# Shaping an antibody against an EthD domain-containing protein

A glycine that follows two prolines in a target loop is the landmark of this site. The target is an EthD domain-containing protein from Actinomycetes, and the binder is an antibody Fv. Its heavy chain gathers around the glycine, while its light chain meets nearby helices and strands.

Target sequence: MTVKVVGLYGQPADPAGWERRYAEDHLPLAAAIPGLRAQRAAKVHGTADGSESPFYLVGELVFDDVDAVQAGMSSPEGQAAATNFAELAPPGSLLLVVEETFDRTF

Starting design: VH: QVHLQQSGAELLRPGTSVKMSCKASGYTITDYYMGWTKQRPGHGLEWIGDIFLLYGLINYNEKFKGKATLTADKSSSTAYMQFSSLTSEDSAIYYCARSLTKTLERPAFAYWGQGTSVTVSS VL: DIILTQDELSNPVTSGESVSISCRSSKSLQNWFFFNELNWFLQRPGQSPQLLIYLATKRFSGVSDRFSGSGSGTDFTLEISRVKAEDVGVYYCQQALGSPLTFGGGTKLEIK

Co-folded model of the target and the binder:
């Protein structure tokens, strides 16, 4: 079962500056994680009711399964990426580990 | 220059309540957990709970649910803890402490206030 | 609750020597990413606790390199090299994996 590490990034005080650090520092560190199948990032456009989102960006790291996540995250590269997340993250950010239970393409 | 300044010592009677404060400076109080810890003489440290003001997220040690009430005020940069129905077992030093990071993971408390001494007389 | 057990030091330590302080957990403290959610604090006499080590091995800003943390899973050690008078106090480990957050009972360091 595909497993993802999902980064929910809170609202940065300086979005443009934050995006540069994310792109220049974090993305390369995360890309080096062993066993990574895909790396995605999506900017949040808003919430369904039009209110301001607590999150600015959603990052995804895709792995083959739970064991691949644990092997990747226990590596020096995974540790460096997680450390950079904690340094970079705006207030209220969170890391999730999620398992895909359903996938359909149209 | 993160600094946490706690309110002064309290001498109280059993059955009353107390509200102690923790004034934060050098950072934005909404962006970090503020936690509260109890220390009785000869006893170790006991986590009471914490608050992440940005989201209004409050976590309590089940032992202190109904006993402790955590609040915070952004405009005054002050966190509060209220204890109700005081007994002699509530005589302790109470610390506030700010988390190390801005994330929602379980916190490591990096910056501590000086403590508030509470004495409940019989 | 996750229980943290700290042993007592049998004797006061001679200034300039090294000391190891142990902490054992009733449950593994590794999170999903194999970080160990174990912190170390020093409380000097009459003072507030101060953070020394977080995530088992990382020194907090301004903490002397004489302090080092090690261990994983359930067994953790704080090592203090070249012990000084300013190191006197009680050392607490604290876990941040589970709720409630819990502390060890403390290990008192005295210098003879």
């Amino acid at each position: 079962m595909t497993v993802k590490v999902v980064g929910l990034y809170g609202q940065p005080a300086d979005p443009a500056g934050w995006e540069r650090r994310y792109a220049e520092d974090h993305l390369p560190l995360a890309a080096a994680i062993p066993g990574l199948r895909a790396q995605r990032a999506a900017k949040v456009h808003g919430t369904a009711d039009g209110s301001e989102s607590p999150f600015y960006l959603v990052g995804e790291l895709v792995f083959d399964d739970v064991d691949a996540v644990q092997a990747g995250m226990s590596s020096p590269e995974g540790q460096a990426a997680a450390t950079n997340f904690a340094e970079l993250a705006p207030p209220g950010s969170l890391l999730l580990v999620v398992e895909e239970t359903f996938d359909r393409t149209f | 220059q993160v600094h946490l300044q706690q309110s002064g010592a309290e001498l109280l009677r059993p059955g009353t309540s107390v509200k102690m404060s923790c004034k934060a400076s050098g950072y934005t109080i909404t962006d970090y957990y503020m936690g509260w810890t109890k220390q009785r003489p000869g006893h170790g440290l006991e986590w009471i709970g914490d608050i992440f003001l940005l989201y209004g997220l409050i976590n309590y040690n089940e032992k202190f649910k109904g006993k402790a009430t955590l609040t915070a005020d952004k405009s005054s940069s002050t966190a509060y803890m209220q204890f109700s129905s005081l007994t002699s077992e509530d005589s302790a030093i109470y610390y506030c402490a700010r988390s190390l990071t801005k994330t929602l993971e379980r916190p490591a408390f990096a910056y501590w206030g000086q403590g508030t001494s509470v004495t409940v007389s019989s | 609750d996750i229980i943290l057990t700290q042993d007592e030091l049998s004797n006061p330590v001679t200034s300039g020597e090294s000391v190891s302080i142990s902490c054992r957990s009733s449950k593994s403290l590794q999170n999903w990413f194999f970080f160990n959610e174990l912190n170390w604090f020093l409380q000097r006499p009459g003072q507030s606790p101060q953070l020394l080590i977080y995530l088992a091995t990382k020194r907090f800003s301004g903490v002397s390199d004489r302090f080092s943390g090690s261990g994983s899973g359930t067994d953790f050690t704080l090592e203090i090299s070249r012990v000084k008078a300013e190191d006197v106090g009680v050392y607490y480990c604290q876990q941040a994996l589970g709720s409630p957050l819990t502390f060890g009972g403390g290990t008192k360091l005295e210098i003879k």

All structures and binding effects here are computed, not measured, and reflect how a structure prediction model judged the interface. Numbering is sequential along each chain, and binder residues are marked heavy or light.

## Step 1: heavy Y55A

Heavy Y55, in CDR-H2, rests against target P54 and G92 and hydrogen-bonds to the G92 backbone. What happens with alanine?

Result: Computed binding holds steady, and the starting design remains the running best. Alanine makes no lasting contact, so the tyrosine's interactions appear dispensable here.

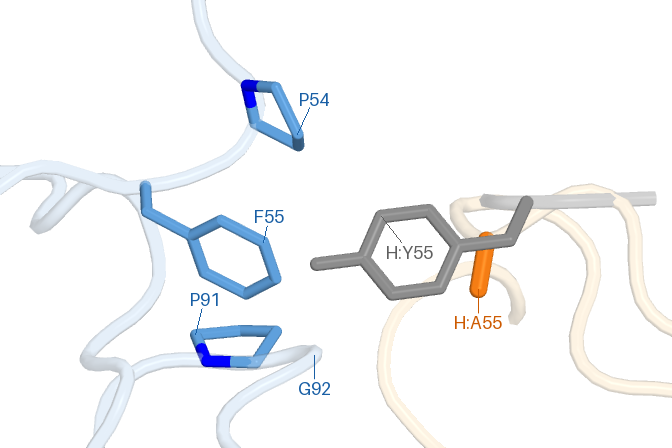
Heavy Y55A near target P54 and G92, with the old side chain gray, the new one orange and target residues blue. Throughout, dashed lines are the polar contacts of just the one model drawn; a bond that most other predictions lack is treated as absent in the text.

## Step 2: heavy E105L

In CDR-H3, heavy E105 hydrogen-bonds to the backbone of target L95. How does leucine compare?

Result: Computed binding goes down sharply, and glutamate stays. No reliable pose emerges, possibly because a leucine side chain cannot accept that hydrogen bond.

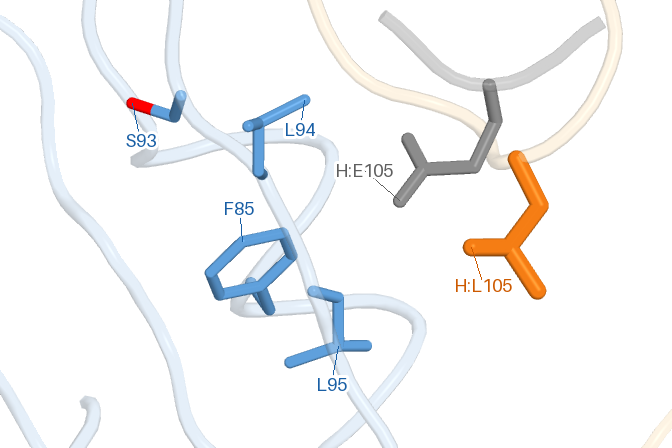
Heavy E105L beside target L94 and L95.

## Step 3: light F33Q

Light F33, in CDR-L1, nestles among target V5, V69, M73 and V97, and its backbone hydrogen-bonds to target Q79. What does glutamine do?

Result: Computed binding falls a long way, so phenylalanine is retained. The antibody's placement becomes uncertain. A polar amide probably suits this hydrophobic patch poorly.

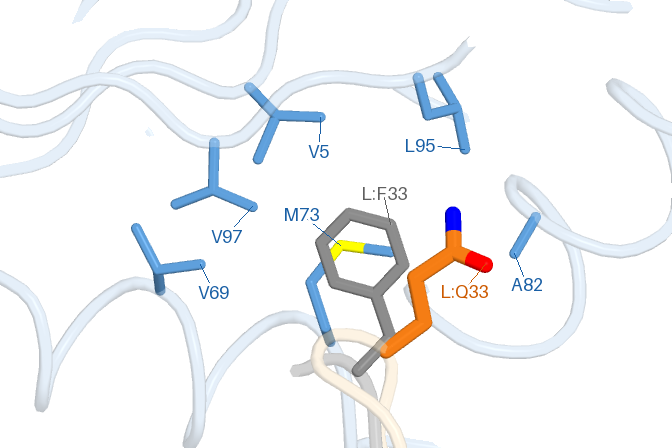
Light F33Q, laid onto the earlier pose, among target V5, V69, M73 and V97.

## Step 4: heavy E105Y

What if tyrosine replaces heavy E105, the hydrogen-bond partner of the target L95 backbone?

Result: Computed binding goes down steeply, and the substitution is dropped. The pose is again unresolved. Together with the leucine result, this suggests a preference for a carboxylate over hydrophobic bulk.

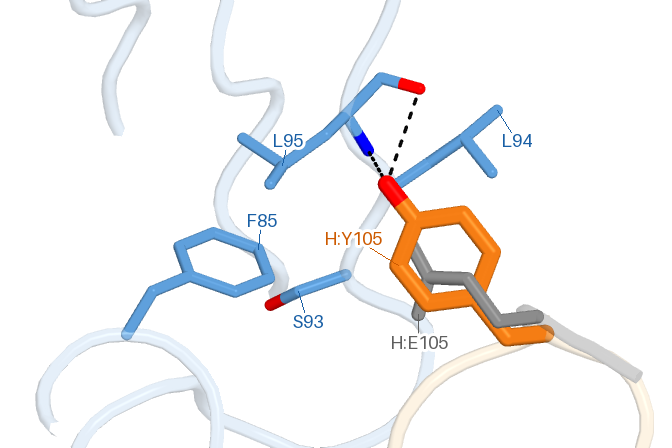
Heavy E105Y near target F85, L94 and L95.

## Step 5: heavy L54F and K102W

Heavy L54 (CDR-H2) touches target P91. Heavy K102 (CDR-H3) lies along target P90 and P91 and shares a backbone-to-backbone hydrogen bond with target G92. How do aromatic replacements fare?

Result: Computed binding drops markedly, and neither is kept. The model cannot settle on a pose. Crowding at the prolines is plausible, but either substitution could be responsible.

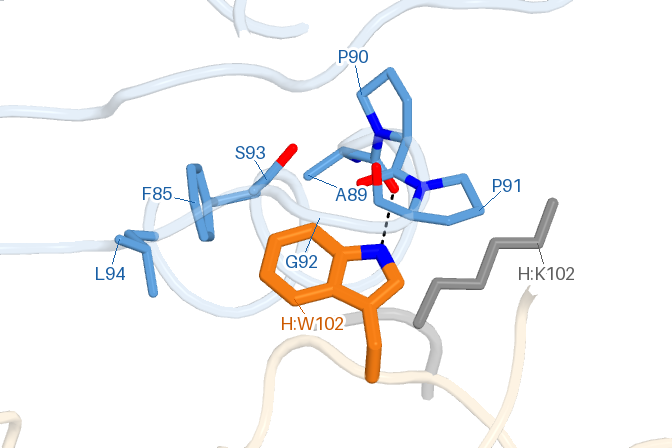
Heavy K102W beside target P90, P91 and G92.

## Step 6: heavy F52W and Y55H

Heavy F52 and Y55, both in CDR-H2, meet target G92. The tyrosine also bonds to that backbone and touches target P54. What follows from changing both rings?

Result: Computed binding goes far down, leaving the running best unchanged. With no trustworthy pose, contacts cannot explain the loss or assign it to either substitution.

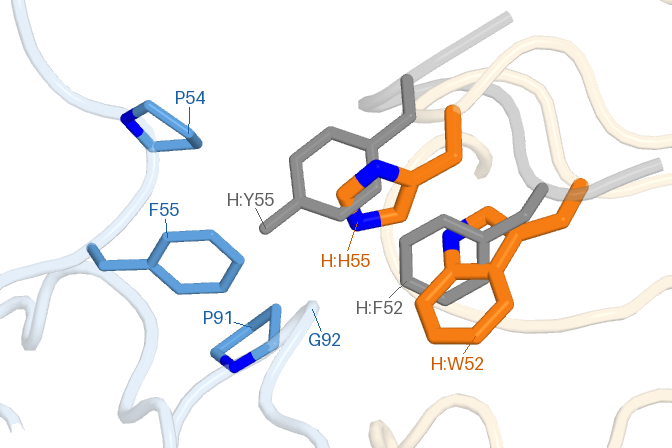
Heavy F52W and Y55H around target P54 and G92.

## Step 7: heavy Y55F

Heavy Y55 contacts target P54 and G92 and hydrogen-bonds to the latter. What does removing its hydroxyl do?

Result: Computed binding is essentially unchanged, and tyrosine stays. Phenylalanine keeps the packing without the hydrogen bond, while heavy T103 loses touch with target S93. As with alanine, the missing bond seems to matter little.

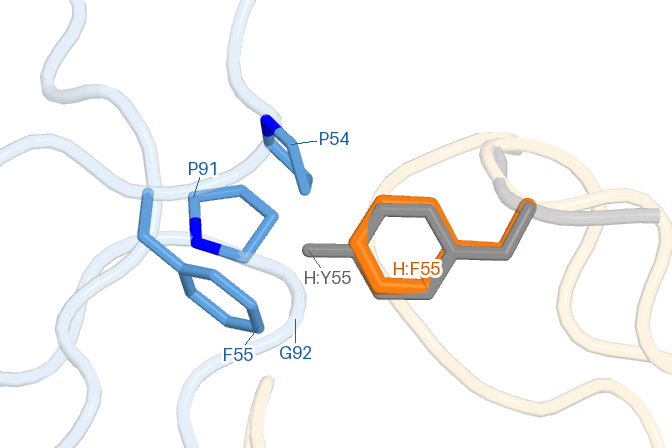
Heavy Y55F next to target P54 and G92.

## Step 8: heavy K102Q

Heavy K102 leans on target P90 and P91, its backbone bonded to that of target G92. How does uncharged glutamine compare?

Result: Computed binding goes up, and heavy K102Q joins the running best. Glutamine preserves those interactions, though heavy T103 leaves target S93. The contacts do not explain the gain, but a neutral side chain may be easier to bury against prolines.

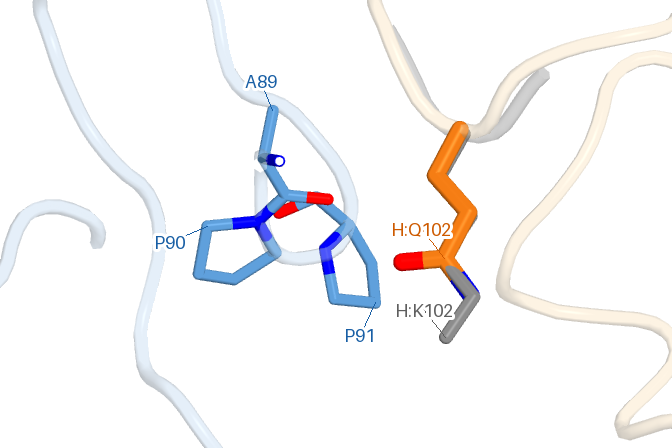
Heavy K102Q alongside target A89, P90 and P91.

## Step 9: heavy Y55T and Q102I

Heavy Y55 touches target P54 and G92, heavy Q102 touches target P90 and P91, and both hydrogen-bond to target G92. What do beta-branched replacements bring?

Result: A large fall in computed binding rules out the pair. The pose shifts, with threonine making no stable contact and isoleucine meeting target A86. Heavy L54 moves from target P91 to P54, heavy Y32 reaches target P91, and the light F33 backbone bonds to target Q79.

Heavy L104 loses its packing on target G92 and its backbone bond with target S93. That disrupted pairing may explain the fall, though neither substitution is tested alone.

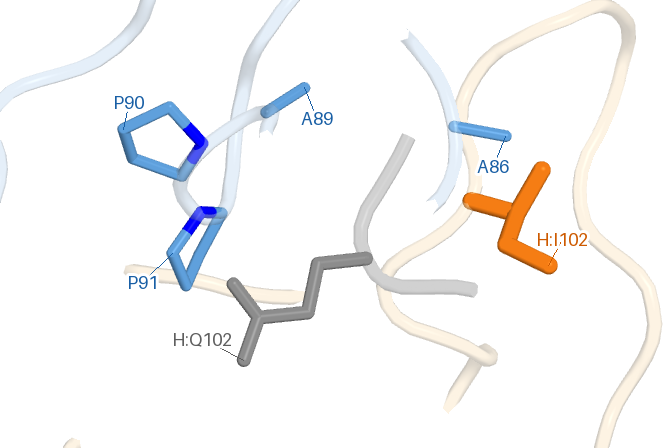
Heavy Q102I near target A86, P90 and P91.

## Step 10: heavy F52H

The ring of heavy F52 sits against target G92. What happens with histidine?

Result: Computed binding goes down, so phenylalanine remains. Histidine holds no consistent contact and heavy Y55 loses its hydrogen bond, although heavy T103 regains target S93. A smaller, more polar ring probably covers the glycine less well.

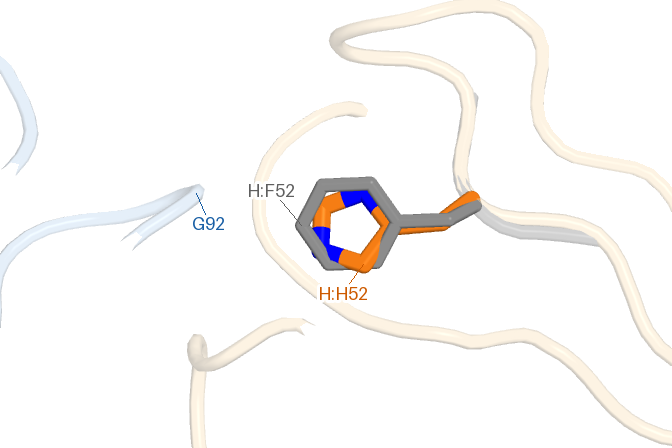
Heavy F52H at target G92.

## Step 11: light F34S and F35Y

In the running best's CDR-L1, light F34 touches target Q70, while light F35 lies against target M73, Q79 and A82. How do serine and tyrosine fare on this helical surface?

Result: Computed binding plunges, and both are discarded. No dependable pose remains. Added polarity may be costly here, but the two effects cannot be separated.

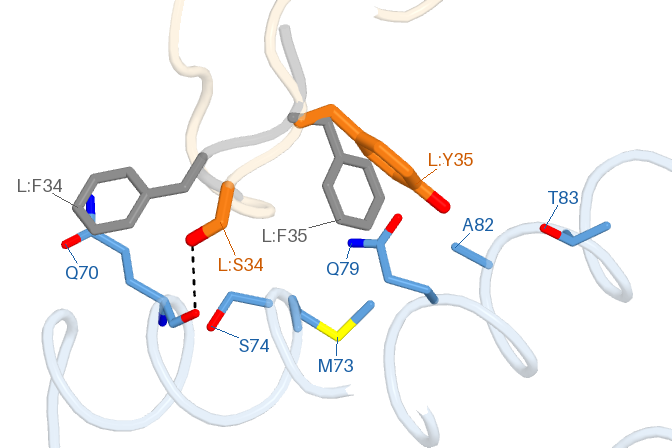
Light F34S and F35Y near target Q70, M73, Q79 and A82.

## Step 12: light W32L and P100S

Light W32 (CDR-L1) contacts target V66 and V97, and its backbone hydrogen-bonds to target Q70. Light P100 (CDR-L3) has no persistent target contact. What do leucine and serine change?

Result: Up goes computed binding, and both enter the running best. Leucine keeps the bond and the target V97 contact, serine remains unengaged, and light F33 now also reaches target L95. The smaller leucine may let its neighbor settle in, but an indirect effect of serine is also possible.

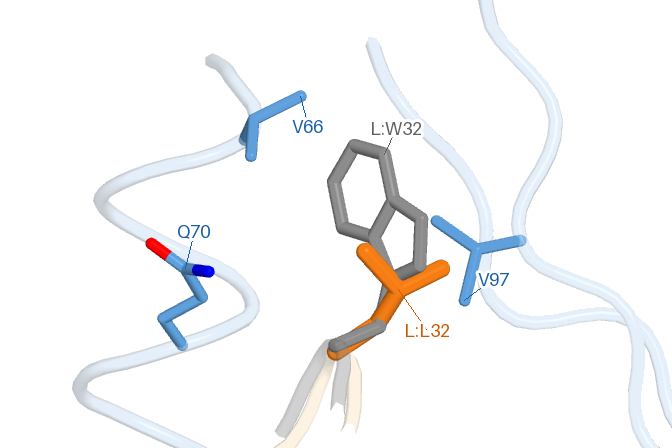
Light W32L beside target V66, Q70 and V97.

## Step 13: light F33E and F35Y

Light F33 now contacts target V5, V69, M73, L95 and V97, and light F35 meets target M73, Q79 and A82. What happens with glutamate and tyrosine?

Result: Computed binding goes down heavily, and neither carries forward. The pose is uncertain. A charge in the hydrophobic patch is a likely cost, but light F35Y, shared with step 11, may contribute.

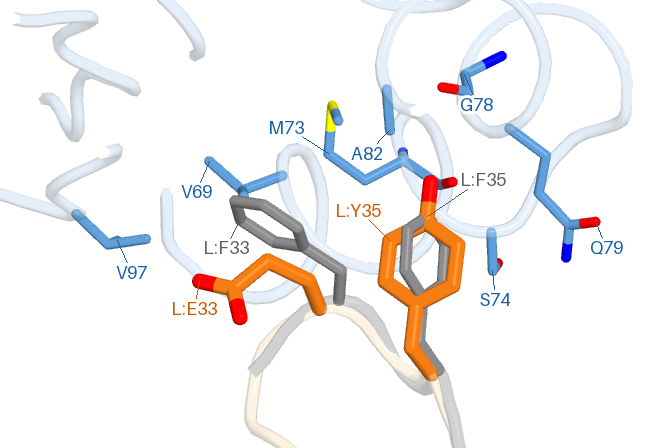
Light F33E and F35Y, laid onto the earlier pose, near target V69, M73, Q79 and V97.

## Step 14: heavy F52W

Heavy F52 covers target G92. What does tryptophan do as a single substitution?

Result: Computed binding drops steeply, and the running best stands. Tryptophan still touches the glycine, but heavy L54 loses target P91, heavy Y55 loses its hydrogen bond, and light F33 loses target L95. The larger ring seems to unsettle the wider interface, which could also account for step 6.

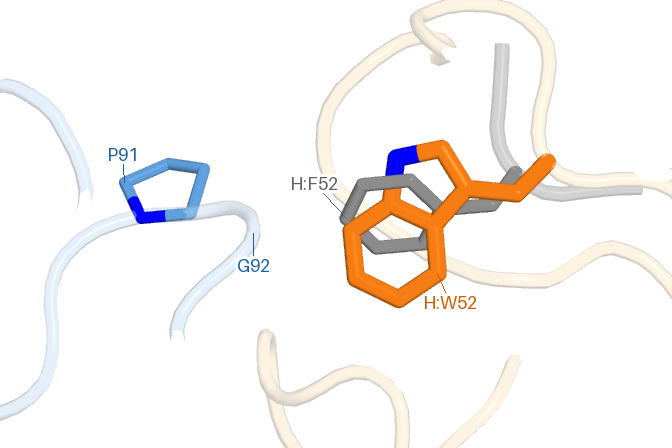
Heavy F52W against target P91 and G92.

## Step 15: heavy D31E

Heavy D31, in CDR-H1, rests on target P91. How does a longer acidic side chain compare?

Result: Computed binding goes down, and aspartate is kept. Glutamate touches the same proline, so the contacts leave this loss unexplained.

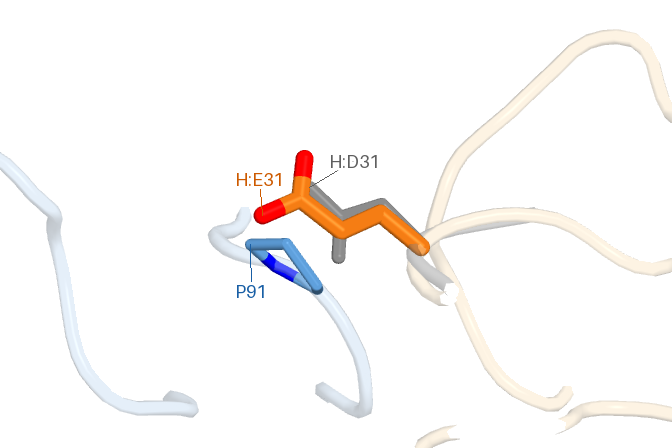
Heavy D31E beside target P91.

## Step 16: light F34A

Light F34 now lies against target Q70 and S74. What comes of trimming it to alanine?

Result: Computed binding goes up, and the running best takes on light F34A. Alanine only grazes target S74. A large hydrophobic ring may have offered little against these polar residues while restricting how the loop sits.

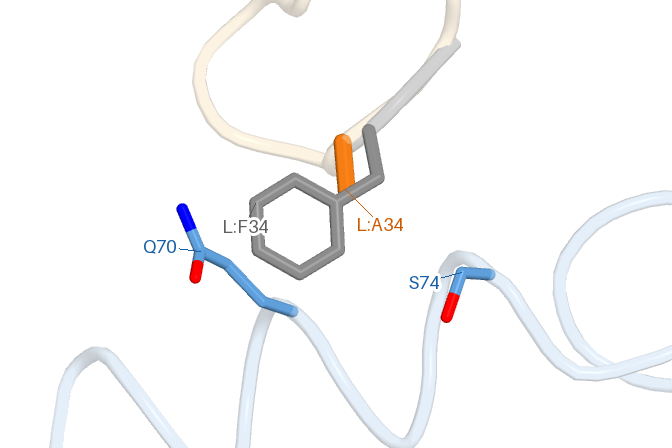
Light F34A near target Q70 and S74.

## The final design

The overall best carries heavy K102Q with light W32L, F34A and P100S. Its computed binding is far above that of the start, and its interface is predicted with confidence.

Final sequence: VH: QVHLQQSGAELLRPGTSVKMSCKASGYTITDYYMGWTKQRPGHGLEWIGDIFLLYGLINYNEKFKGKATLTADKSSSTAYMQFSSLTSEDSAIYYCARSLTQTLERPAFAYWGQGTSVTVSS VL: DIILTQDELSNPVTSGESVSISCRSSKSLQNLFAFNELNWFLQRPGQSPQLLIYLATKRFSGVSDRFSGSGSGTDFTLEISRVKAEDVGVYYCQQALGSSLTFGGGTKLEIK

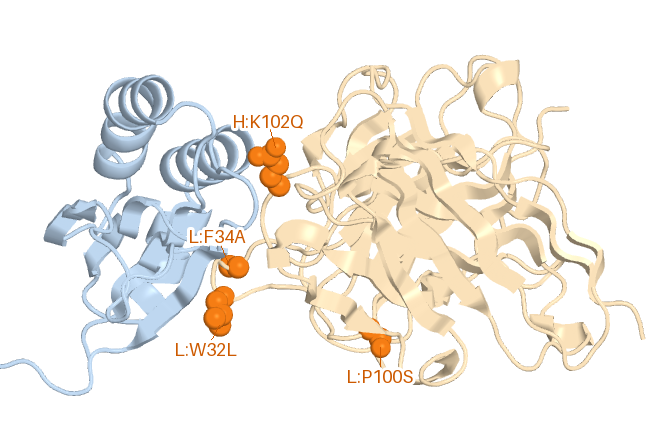
The final complex, with the target pale blue, the binder pale orange and the substituted side chains as orange spheres.

## What this target wants

Around target P91 to S93, the predictions favor backbone pairing through heavy Q102 and L104, with heavy T103 against target F85. They prefer glutamine to lysine at heavy 102, phenylalanine to histidine or tryptophan at heavy 52, and aspartate to glutamate at heavy 31. Heavy 55 tolerates alanine or phenylalanine. Glutamate is favored over leucine or tyrosine at heavy 105, although its hydrogen bond does not appear in the final model.

On the light chain, the favored arrangement places F33 in the hydrophobic patch around target V69 and V97, F35 against target M73, Q79 and A82, and a small alanine at position 34. Light K58 hydrogen-bonds to target T83. Light L32 and S100 are supported only as a pair.

The predictions argue against polar or charged residues at light 33. From paired substitutions alone, they also suggest caution with tyrosine at light 35, phenylalanine at heavy 54, and bulky or beta-branched side chains at heavy 102.